Scientist: The target is PTS galactitol transporter subunit IIB from Chloroflexota, possibly one domain of it: MYKVKIIVVCGSGVAMAMHAAFKLREALEKEKLYVHIDGTGNNELASRIGSYDMVVSNAQVTVKTDKPVFSAIPLITGVGEKELLAQIVAKVKEIQEAKNGAK

The starting antibody Fv, numbered sequentially along each chain, is: VH: EVQLVESGGGLVKPGGSLKLSCAASGFTFSRFEMSWVRQSPEKRLEWVATITGTAINTYYPDSVKGRFTISRDNAKNTLYLQMSSLRSDDTAIYYCTRESDFFPYTEYWGQGTILTVSS VL: DIVVTQSPKFMSTSAGDRVSITCKARQDVDDEINWYQQKPGQSPKLLIYRASNRATGVPDRFTGSGSGTDFTLTISSVQSEDVADYFCQQDLYVDPTFGAGTKLELK

Here is the predicted structure of the unmutated complex.
Amino acid sequence: MYKVKIIVVCGSGVAMAMHAAFKLREALEKEKLYVHIDGTGNNELASRIGSYDMVVSNAQVTVKTDKPVFSAIPLITGVGEKELLAQIVAKVKEIQEAKNGAK
Amino acid sequence: EVQLVESGGGLVKPGGSLKLSCAASGFTFSRFEMSWVRQSPEKRLEWVATITGTAINTYYPDSVKGRFTISRDNAKNTLYLQMSSLRSDDTAIYYCTRESDFFPYTEYWGQGTILTVSS
Amino acid sequence: DIVVTQSPKFMSTSAGDRVSITCKARQDVDDEINWYQQKPGQSPKLLIYRASNRATGVPDRFTGSGSGTDFTLTISSVQSEDVADYFCQQDLYVDPTFGAGTKLELK
């Protein structure tokens, strides 16, 4: 089972990124999805994004990428959280199936 | 201070059973994925089981699948490994490990408990 | 399933020397190679994660490099406390596998 790699981008708050990462792990674990989640600052994302499958950010992502990008704000505020988590779960499933199939 | 303390190792005959325990402290146990890794007398390292923080998901290599069961009691901060149908090639030091997370980026390993399978 | 092969099995060196240990995966593992140090009588300790990142508290003399199938751990100036076994591990899937190890000794 391929480990889908998620990078969480912190604009200004490590605690907010840790909270978002915790909510992501809980939702993905309930769906039996195996993931790896790291955190970074916005100014480091350009050099690190190549090693990840997906971005979740509490700041505007200005790096050009074809990788999925999601806002962390609903995970922090709770507003629209369920809908966001459903979208992330669906995308993680898609990536994992593609990576397991490519073997 | 993160601490992992394994116990329950011993001498067992082939075909026997044994349950290992790992007492965890110094962190929020239920938030972390935990694993068992073993080291043979020849010093070969082998992953043997993983359990997620909520205990919903477990994973095993083919070498132990069907014989070993990882479990956890999050109320007691304790990780377990139930082993059955033991063979001589299960002889090893068994380590309890906590997977790394955000920061600090490191893994934690216990000191290990010794299982010897011999007639 | 993914075999990783370490070389050399054994290395004897002098304090202050530069040494390199290699890890070769049978298939592409991206950057998902970790390196562990096991000092005599101790459990393994993470040194390097994802090919080139030092774990917290690891001295700068330890560096990791490589991607795909070929990876290297380098110790730029060996110290007496570096006497240990060193293991690489691929961690691309849920089922990690370890190399057979390299024993480093001082002359």
């Amino acid at each position: 089972m391929y480990k889908v790699k998620i990078i969480v981008v912190c604009g200004s708050g490590v605690a907010m990124a840790m909270h978002a990462a915790f909510k992501l792990r809980e939702a993905l674990e309930k769906e039996k999805l195996y993931v790896h989640i790291d955190g970074t600052g916005n100014n480091e994302l350009a050099s690190r994004i190549g090693s990840y499958d997906m971005v979740v950010s509490n700041a505007q992502v200005t790096v050009k990428t074809d990788k999925p990008v999601f806002s962390a704000i609903p995970l922090i505020t709770g507003v629209g959280e369920k809908e966001l988590l459903a979208q992330i779960v669906a995308k993680v499933k898609e990536i994992q199936e593609a990576k397991n199939g490519a073997k | 201070e993160v601490q992992l303390v394994e116990s329950g190792g011993g001498l067992v005959k082939p075909g026997g059973s044994l349950k290992l325990s790992c007492a965890a402290s110094g962190f929020t146990f239920s938030r972390f994925e935990m694993s068992w890794v073993r080291q043979s007398p020849e010093k070969r390292l082998e992953w043997v089981a993983t359990i997620t923080g909520t205990a919903i998901n477990t994973y095993y290599p083919d070498s132990v699948k069907g014989r070993f069961t990882i479990s956890r009691d999050n109320a007691k901060n304790t990780l377990y490994l139930q082993m059955s149908s033991l063979r001589s090639d299960d002889t090893a030091i068994y380590y309890c490990t906590r997977e790394s997370d955000f920061f600090p980026y490191t893994e934690y390993w216990g000191q290990g408990t010794i299982l010897t399978v011999s007639s | 399933d993914i075999v990783v092969t370490q070389s050399p099995k054994f290395m004897s060196t002098s304090a202050g020397d530069r040494v390199s240990i290699t890890c070769k995966a049978r298939q592409d593992v991206d950057d998902e190679i970790n390196w562990y140090q096991q000092k005599p009588g101790q459990s393994p300790k993470l040194l390097i994660y994802r090919a080139s990142n030092r774990a917290t508290g690891v001295p700068d003399r330890f560096t990791g490099s490589g991607s795909g199938t070929d990876f290297t751990l380098t110790i730029s100036s060996v110290q007496s406390e570096d006497v240990a076994d060193y293991f690489c591990q691929q961690d691309l899937y849920v089922d990690p596998t370890f190399g057979a190890g390299t024993k480093l000794e001082l002359k």

Colleague: Every structure and binding outcome here is a computed prediction, not a measurement.

Scientist: Is predicted binding worse or better with heavy-chain D101T and F102Y plus light-chain L92F?

Colleague: Worse. Heavy-chain 101 loses its salt bridge to target Arg25, and the neighboring ring shifts from target Ala17, Met18, Asp38 and Gly39 toward Phe22. Light-chain 92 loses its backbone hydrogen bond to target Lys3.

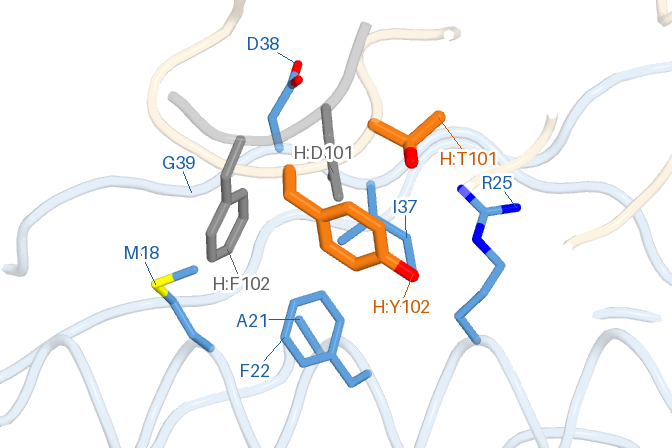
Heavy-chain F102Y and D101T near target Met18, Phe22 and Arg25, with old side chains gray, new ones orange and target residues blue. Throughout, dashed lines are the polar contacts of just the one model drawn; only those that persist from model to model count as bonds in the text.

Scientist: Are light-chain D31N and Y93I neutral for modelled binding?

Colleague: Yes, roughly. Asparagine keeps the hydrogen bond to target Ser51. Isoleucine retains target Met1 but gives up Tyr2 and Lys103, apparently at little cost.

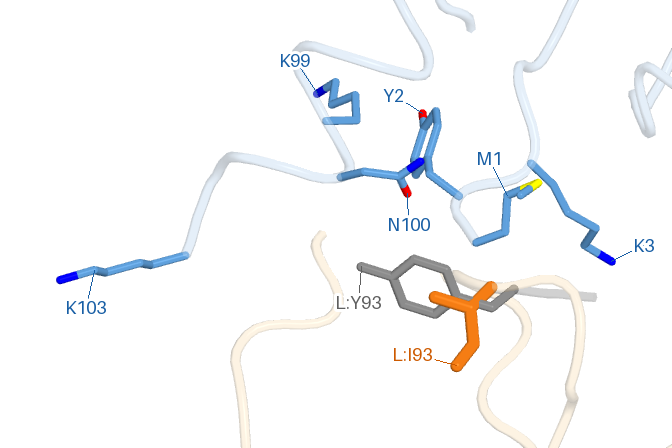
Light-chain Y93I near target Met1, Tyr2 and Lys103.

Scientist: Do light-chain E32Q, D91Q and Y93D leave binding unchanged?

Colleague: No, predicted binding drops. The glutamines forfeit salt bridges to target Lys5 and Lys3, while aspartate only grazes target Met1.

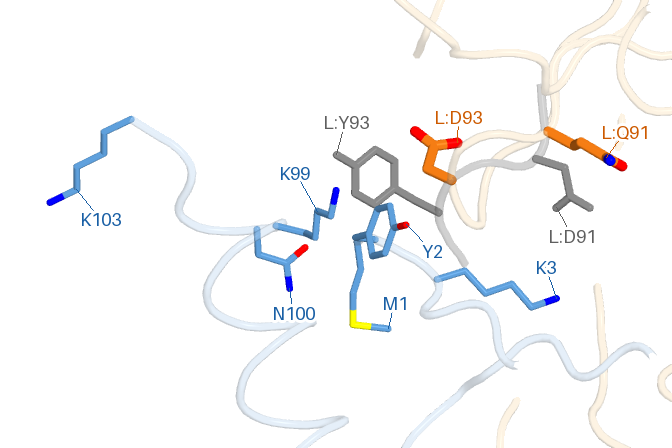
Light-chain Y93D and D91Q near target Met1, Tyr2 and Lys3.

Scientist: Would heavy-chain N57L with light-chain D91T tighten or loosen the modelled grip?

Colleague: Neither, likely. Leucine trades a hydrogen bond to target Glu29's backbone for packing against Glu29 and Tyr34. Threonine loses the salt bridge to target Lys3 but keeps the backbone hydrogen bond. Gains may offset losses.

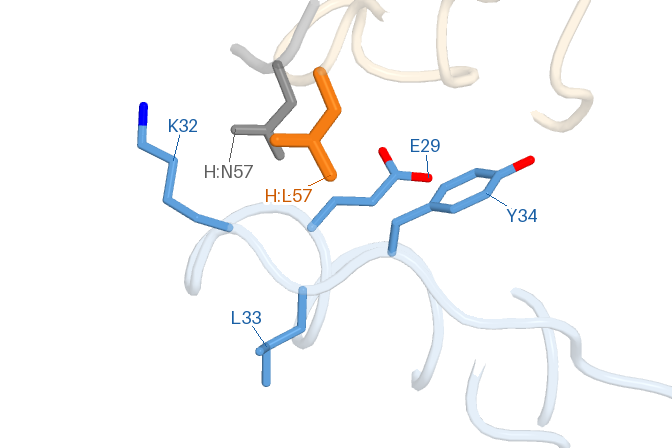
Heavy-chain N57L near target Glu29, Lys32 and Tyr34.

Scientist: How do heavy-chain T54S and Y105P plus light-chain L92D rate for predicted affinity?

Colleague: Negative, most likely. Serine still bonds to target Glu29, but proline abandons target His36. Aspartate pairs with target Lys5 while losing the Tyr2 packing and Lys3 backbone bond.

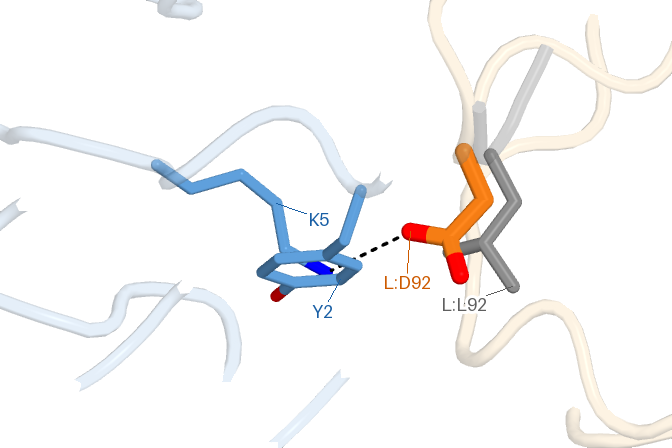
Light-chain L92D near target Tyr2 and Lys5.

Scientist: Might heavy-chain T54S and D101N with light-chain L92D be expected to bind more poorly?

Colleague: Yes, poorer binding is expected. Serine holds target Glu29, but uncharged asparagine releases Arg25. Aspartate forms salt bridges with target Lys5 and Lys103, yet the Lys3 backbone bond disappears again.

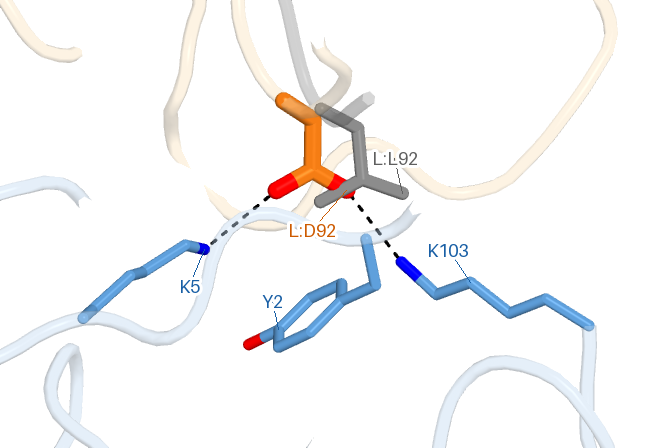
Light-chain L92D near target Tyr2, Lys5 and Lys103.

Scientist: Is modelled binding worse or better with heavy-chain R31L and light-chain Y93V?

Colleague: Neither; it's about the same. Leucine rests against target Phe22 as arginine does, suggesting the charge is dispensable. Valine, like isoleucine, keeps only target Met1.

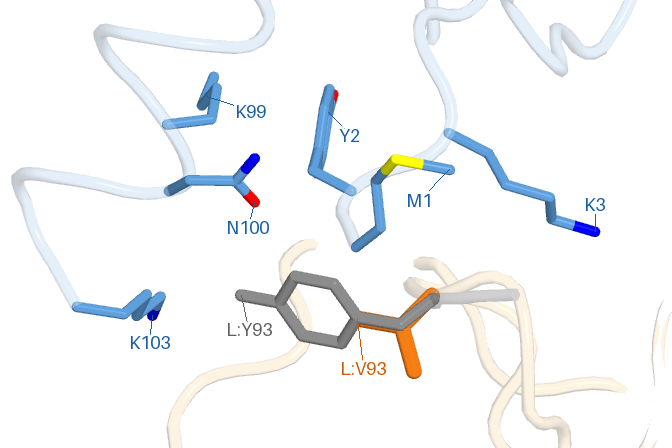
Light-chain Y93V near target Met1, Tyr2 and Lys103.

Scientist: Is heavy-chain T52L with light-chain Y93W a neutral change?

Colleague: No, it's predicted to help, and becomes the baseline. Leucine keeps target Glu29 and adds Tyr34, whose ring plausibly suits a larger nonpolar neighbor. Tryptophan covers target Met1, Tyr2 and Lys103, as tyrosine does. Either mutation could be responsible.

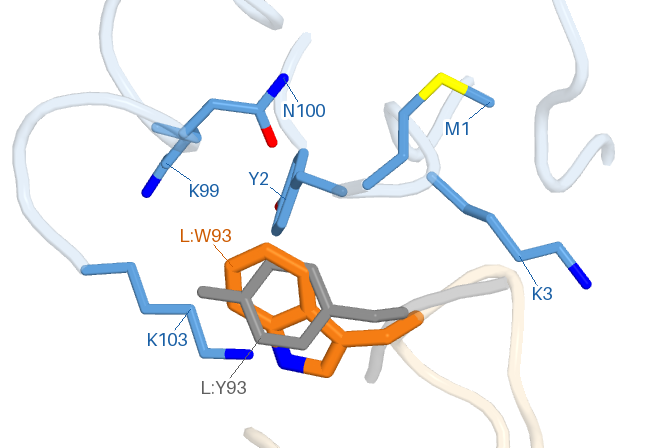
Light-chain Y93W near target Met1, Tyr2 and Lys103.

Scientist: Do heavy-chain E107H and light-chain V29L and D30T leave binding unchanged?

Colleague: No, predicted binding rises, and all three carry forward. Threonine replaces a salt bridge to target Lys5 with a hydrogen bond. The other positions make no lasting target contact before or after, so the contacts don't explain the gain.

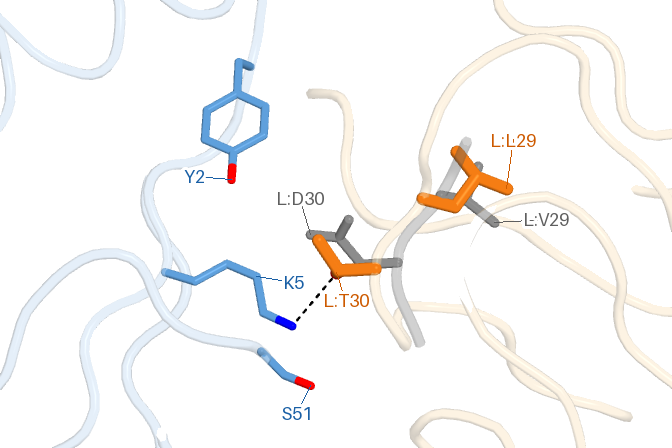
Light-chain D30T and V29L near target Tyr2, Lys5 and Ser51.

Scientist: Would heavy-chain Y59F with light-chain D91E tighten or loosen the grip?

Colleague: Loosen it, in the prediction. Phenylalanine still lies against target Tyr34. Glutamate keeps a backbone bond to target His36 but loses the Lys3 salt bridge, perhaps because the longer chain misplaces its charge.

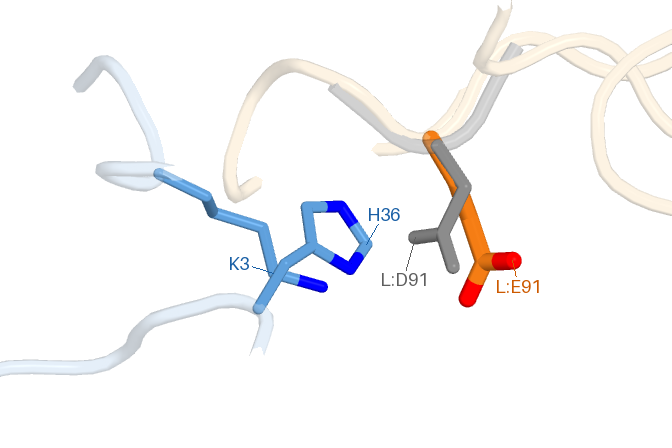
Light-chain D91E near target Lys3 and His36.

Scientist: Rate heavy-chain T54A with light-chain L92F for predicted affinity.

Colleague: Strongly negative. Alanine keeps its backbone bond to target Glu29 but loses the packing. Phenylalanine retains target Tyr2 while losing Lys5 and the Lys3 backbone bond, and light-chain Asp31 loses its salt bridge to target Lys5.

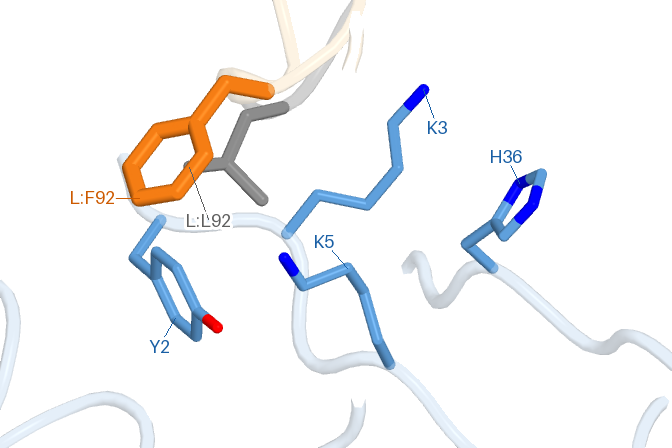
Light-chain L92F near target Tyr2, Lys3 and Lys5.

Scientist: Might heavy-chain Y59L with light-chain D91P bind more poorly?

Colleague: Yes, that's the prediction. Proline touches target His36 but cannot form the Lys3 salt bridge. Leucine still meets target Tyr34, though heavy-chain Glu33 and Thr50 lose contact with that ring.

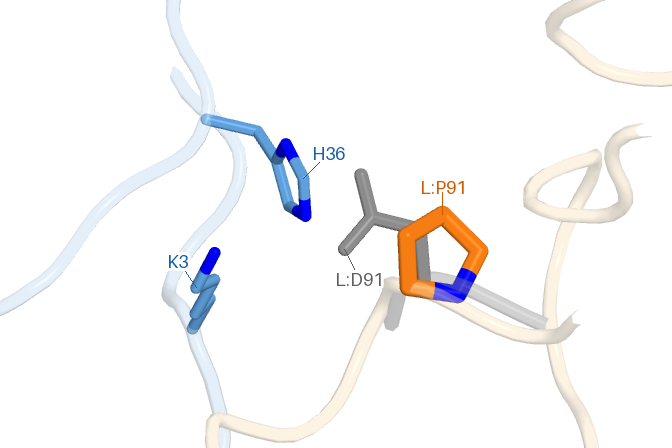
Light-chain D91P near target Lys3 and His36.

Scientist: Is predicted binding worse or better with heavy-chain N57K and light-chain T30N?

Colleague: Better, making this the baseline. Asparagine swaps a hydrogen bond to target Lys5 for one to Ser51's backbone and packs against both. Lysine keeps target Lys32 but drops the Glu29 backbone bond. Heavy-chain Gly53 now bonds to target Glu29, and heavy-chain Glu33 pairs with target Arg25, so the benefit may be partly indirect.

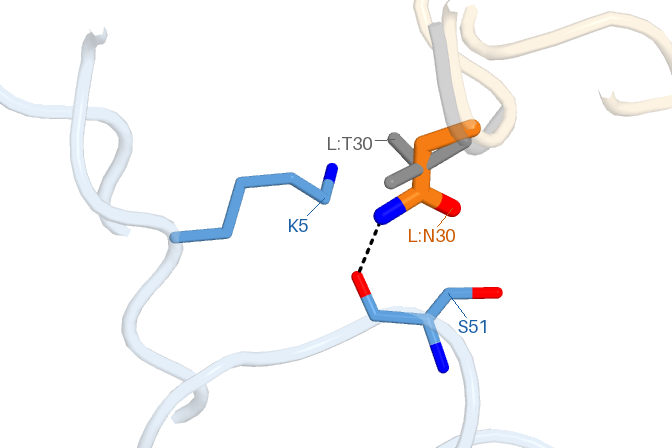
Light-chain T30N near target Lys5 and Ser51.

Scientist: Are heavy-chain L52R and F103Y plus light-chain N30L neutral?

Colleague: No, they're predicted to be detrimental. Arginine gains a salt bridge to target Glu29, but nearby heavy-chain Thr50 and Ile56 lose packing. Leucine's side chain cannot hydrogen-bond to target Ser51. Heavy-chain 103 only brushes the target with either ring.

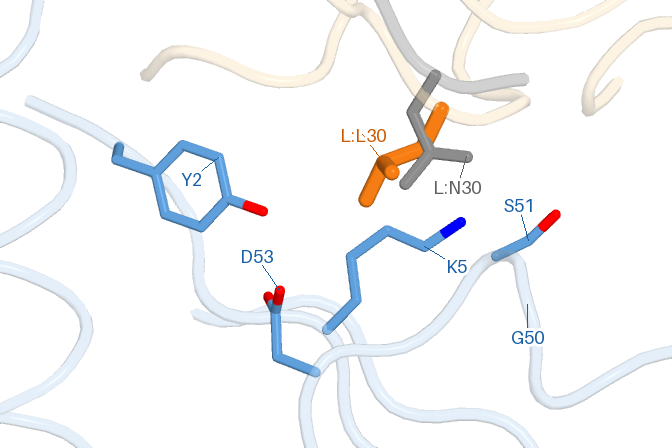
Light-chain N30L near target Lys5 and Ser51.

Scientist: Do heavy-chain I56L and F103Y leave modelled binding unchanged?

Colleague: Yes, essentially. Leucine keeps target Lys30 and cedes Lys32 to heavy-chain Leu52, while tyrosine settles against target Val14. This suggests the previous mutant's drop comes from its other mutations.

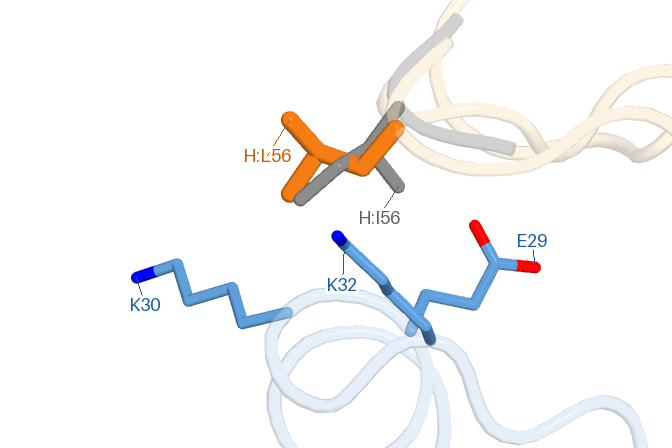
Heavy-chain I56L near target Lys30 and Lys32.

Scientist: Would heavy-chain I56D and F102G with light-chain D91Q tighten or loosen the predicted grip?

Colleague: Loosen it greatly. Glycine removes the ring packed between a target helix (Ala17, Met18, Ala21) and strand (Ile37 to Gly39), leaving a backbone bond to Gly39. Aspartate leaves target Lys30 and Lys32 despite their opposite charge. Salt bridges from light-chain 91 to target Lys3 and heavy-chain Asp101 to target Arg25 also vanish.

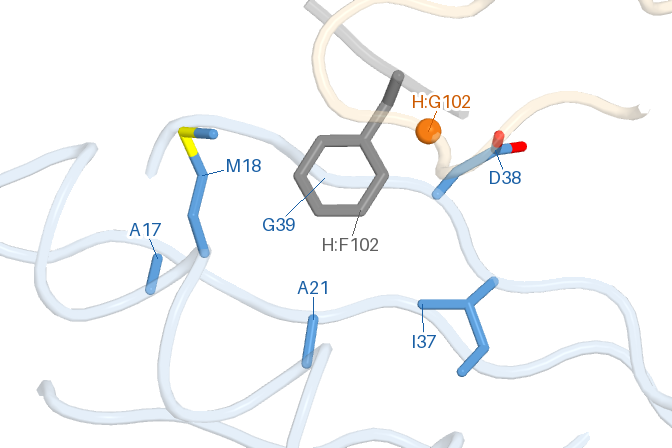
Heavy-chain F102G near target Ala17, Met18, Ala21 and Ile37.

Scientist: How do heavy-chain E99R and light-chain R50Y rate for predicted affinity?

Colleague: Negative, most likely. The new arginine hydrogen-bonds to target His36 but sits near Lys3 and Arg25, probably meeting repulsion. Tyrosine removes a like-charge pairing with target Arg48, but also the Asp38 salt bridge and Tyr52 hydrogen bond.

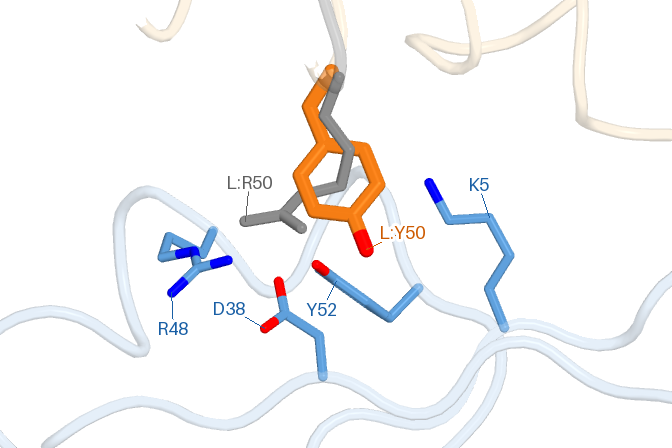
Light-chain R50Y near target Asp38, Arg48 and Tyr52.

Scientist: Which design is best overall?

Colleague: The one carrying heavy-chain T52L, N57K and E107H with light-chain V29L, D30N and Y93W. It is predicted to bind far better than the start, with a confidently modelled interface: VH: EVQLVESGGGLVKPGGSLKLSCAASGFTFSRFEMSWVRQSPEKRLEWVATILGTAIKTYYPDSVKGRFTISRDNAKNTLYLQMSSLRSDDTAIYYCTRESDFFPYTHYWGQGTILTVSS VL: DIVVTQSPKFMSTSAGDRVSITCKARQDLNDEINWYQQKPGQSPKLLIYRASNRATGVPDRFTGSGSGTDFTLTISSVQSEDVADYFCQQDLWVDPTFGAGTKLELK

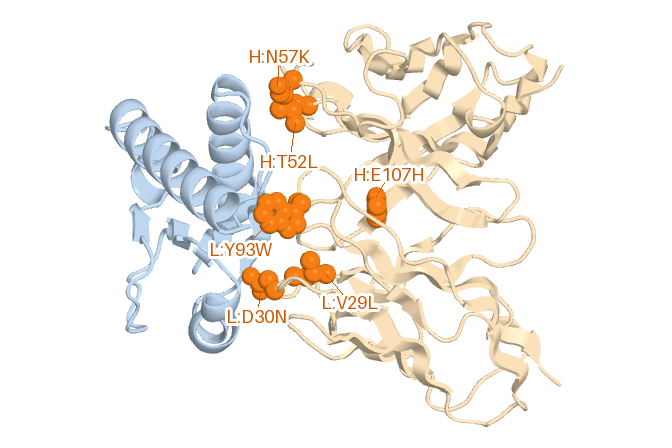
The final complex, target pale blue and binder pale orange, with side chains that differ from the start as orange spheres.

Scientist: What does this target want from a binder?

Colleague: The predictions favor well-placed charges around nonpolar packing, though mutations always come in groups, so individual roles are inferred. Acids suit the target's basic residues: heavy-chain Glu33 and Asp101 at Arg25, light-chain Asp31 and Glu32 at Lys5, and light-chain Asp91 at Lys3, where threonine is tolerated in one mutant. Light-chain Arg50 complements target Asp38.

For packing, they favor heavy-chain Phe102 between the target's helix and strand, heavy-chain Leu52 and Tyr59 against target Tyr34, and a branched nonpolar residue at heavy-chain 56. Light-chain 93 tolerates several hydrophobic side chains over target Met1, with tryptophan in the best design. Polar heavy-chain Thr54 and light-chain Asn30 suit target Glu29 and Ser51 respectively.

They disfavor replacing light-chain Leu92, since every such mutant loses the backbone bond to target Lys3 and fares worse. They also argue against removing the heavy-chain Phe102 ring, placing arginine at heavy-chain 99, or gaining a salt bridge at the expense of existing packing and backbone bonds.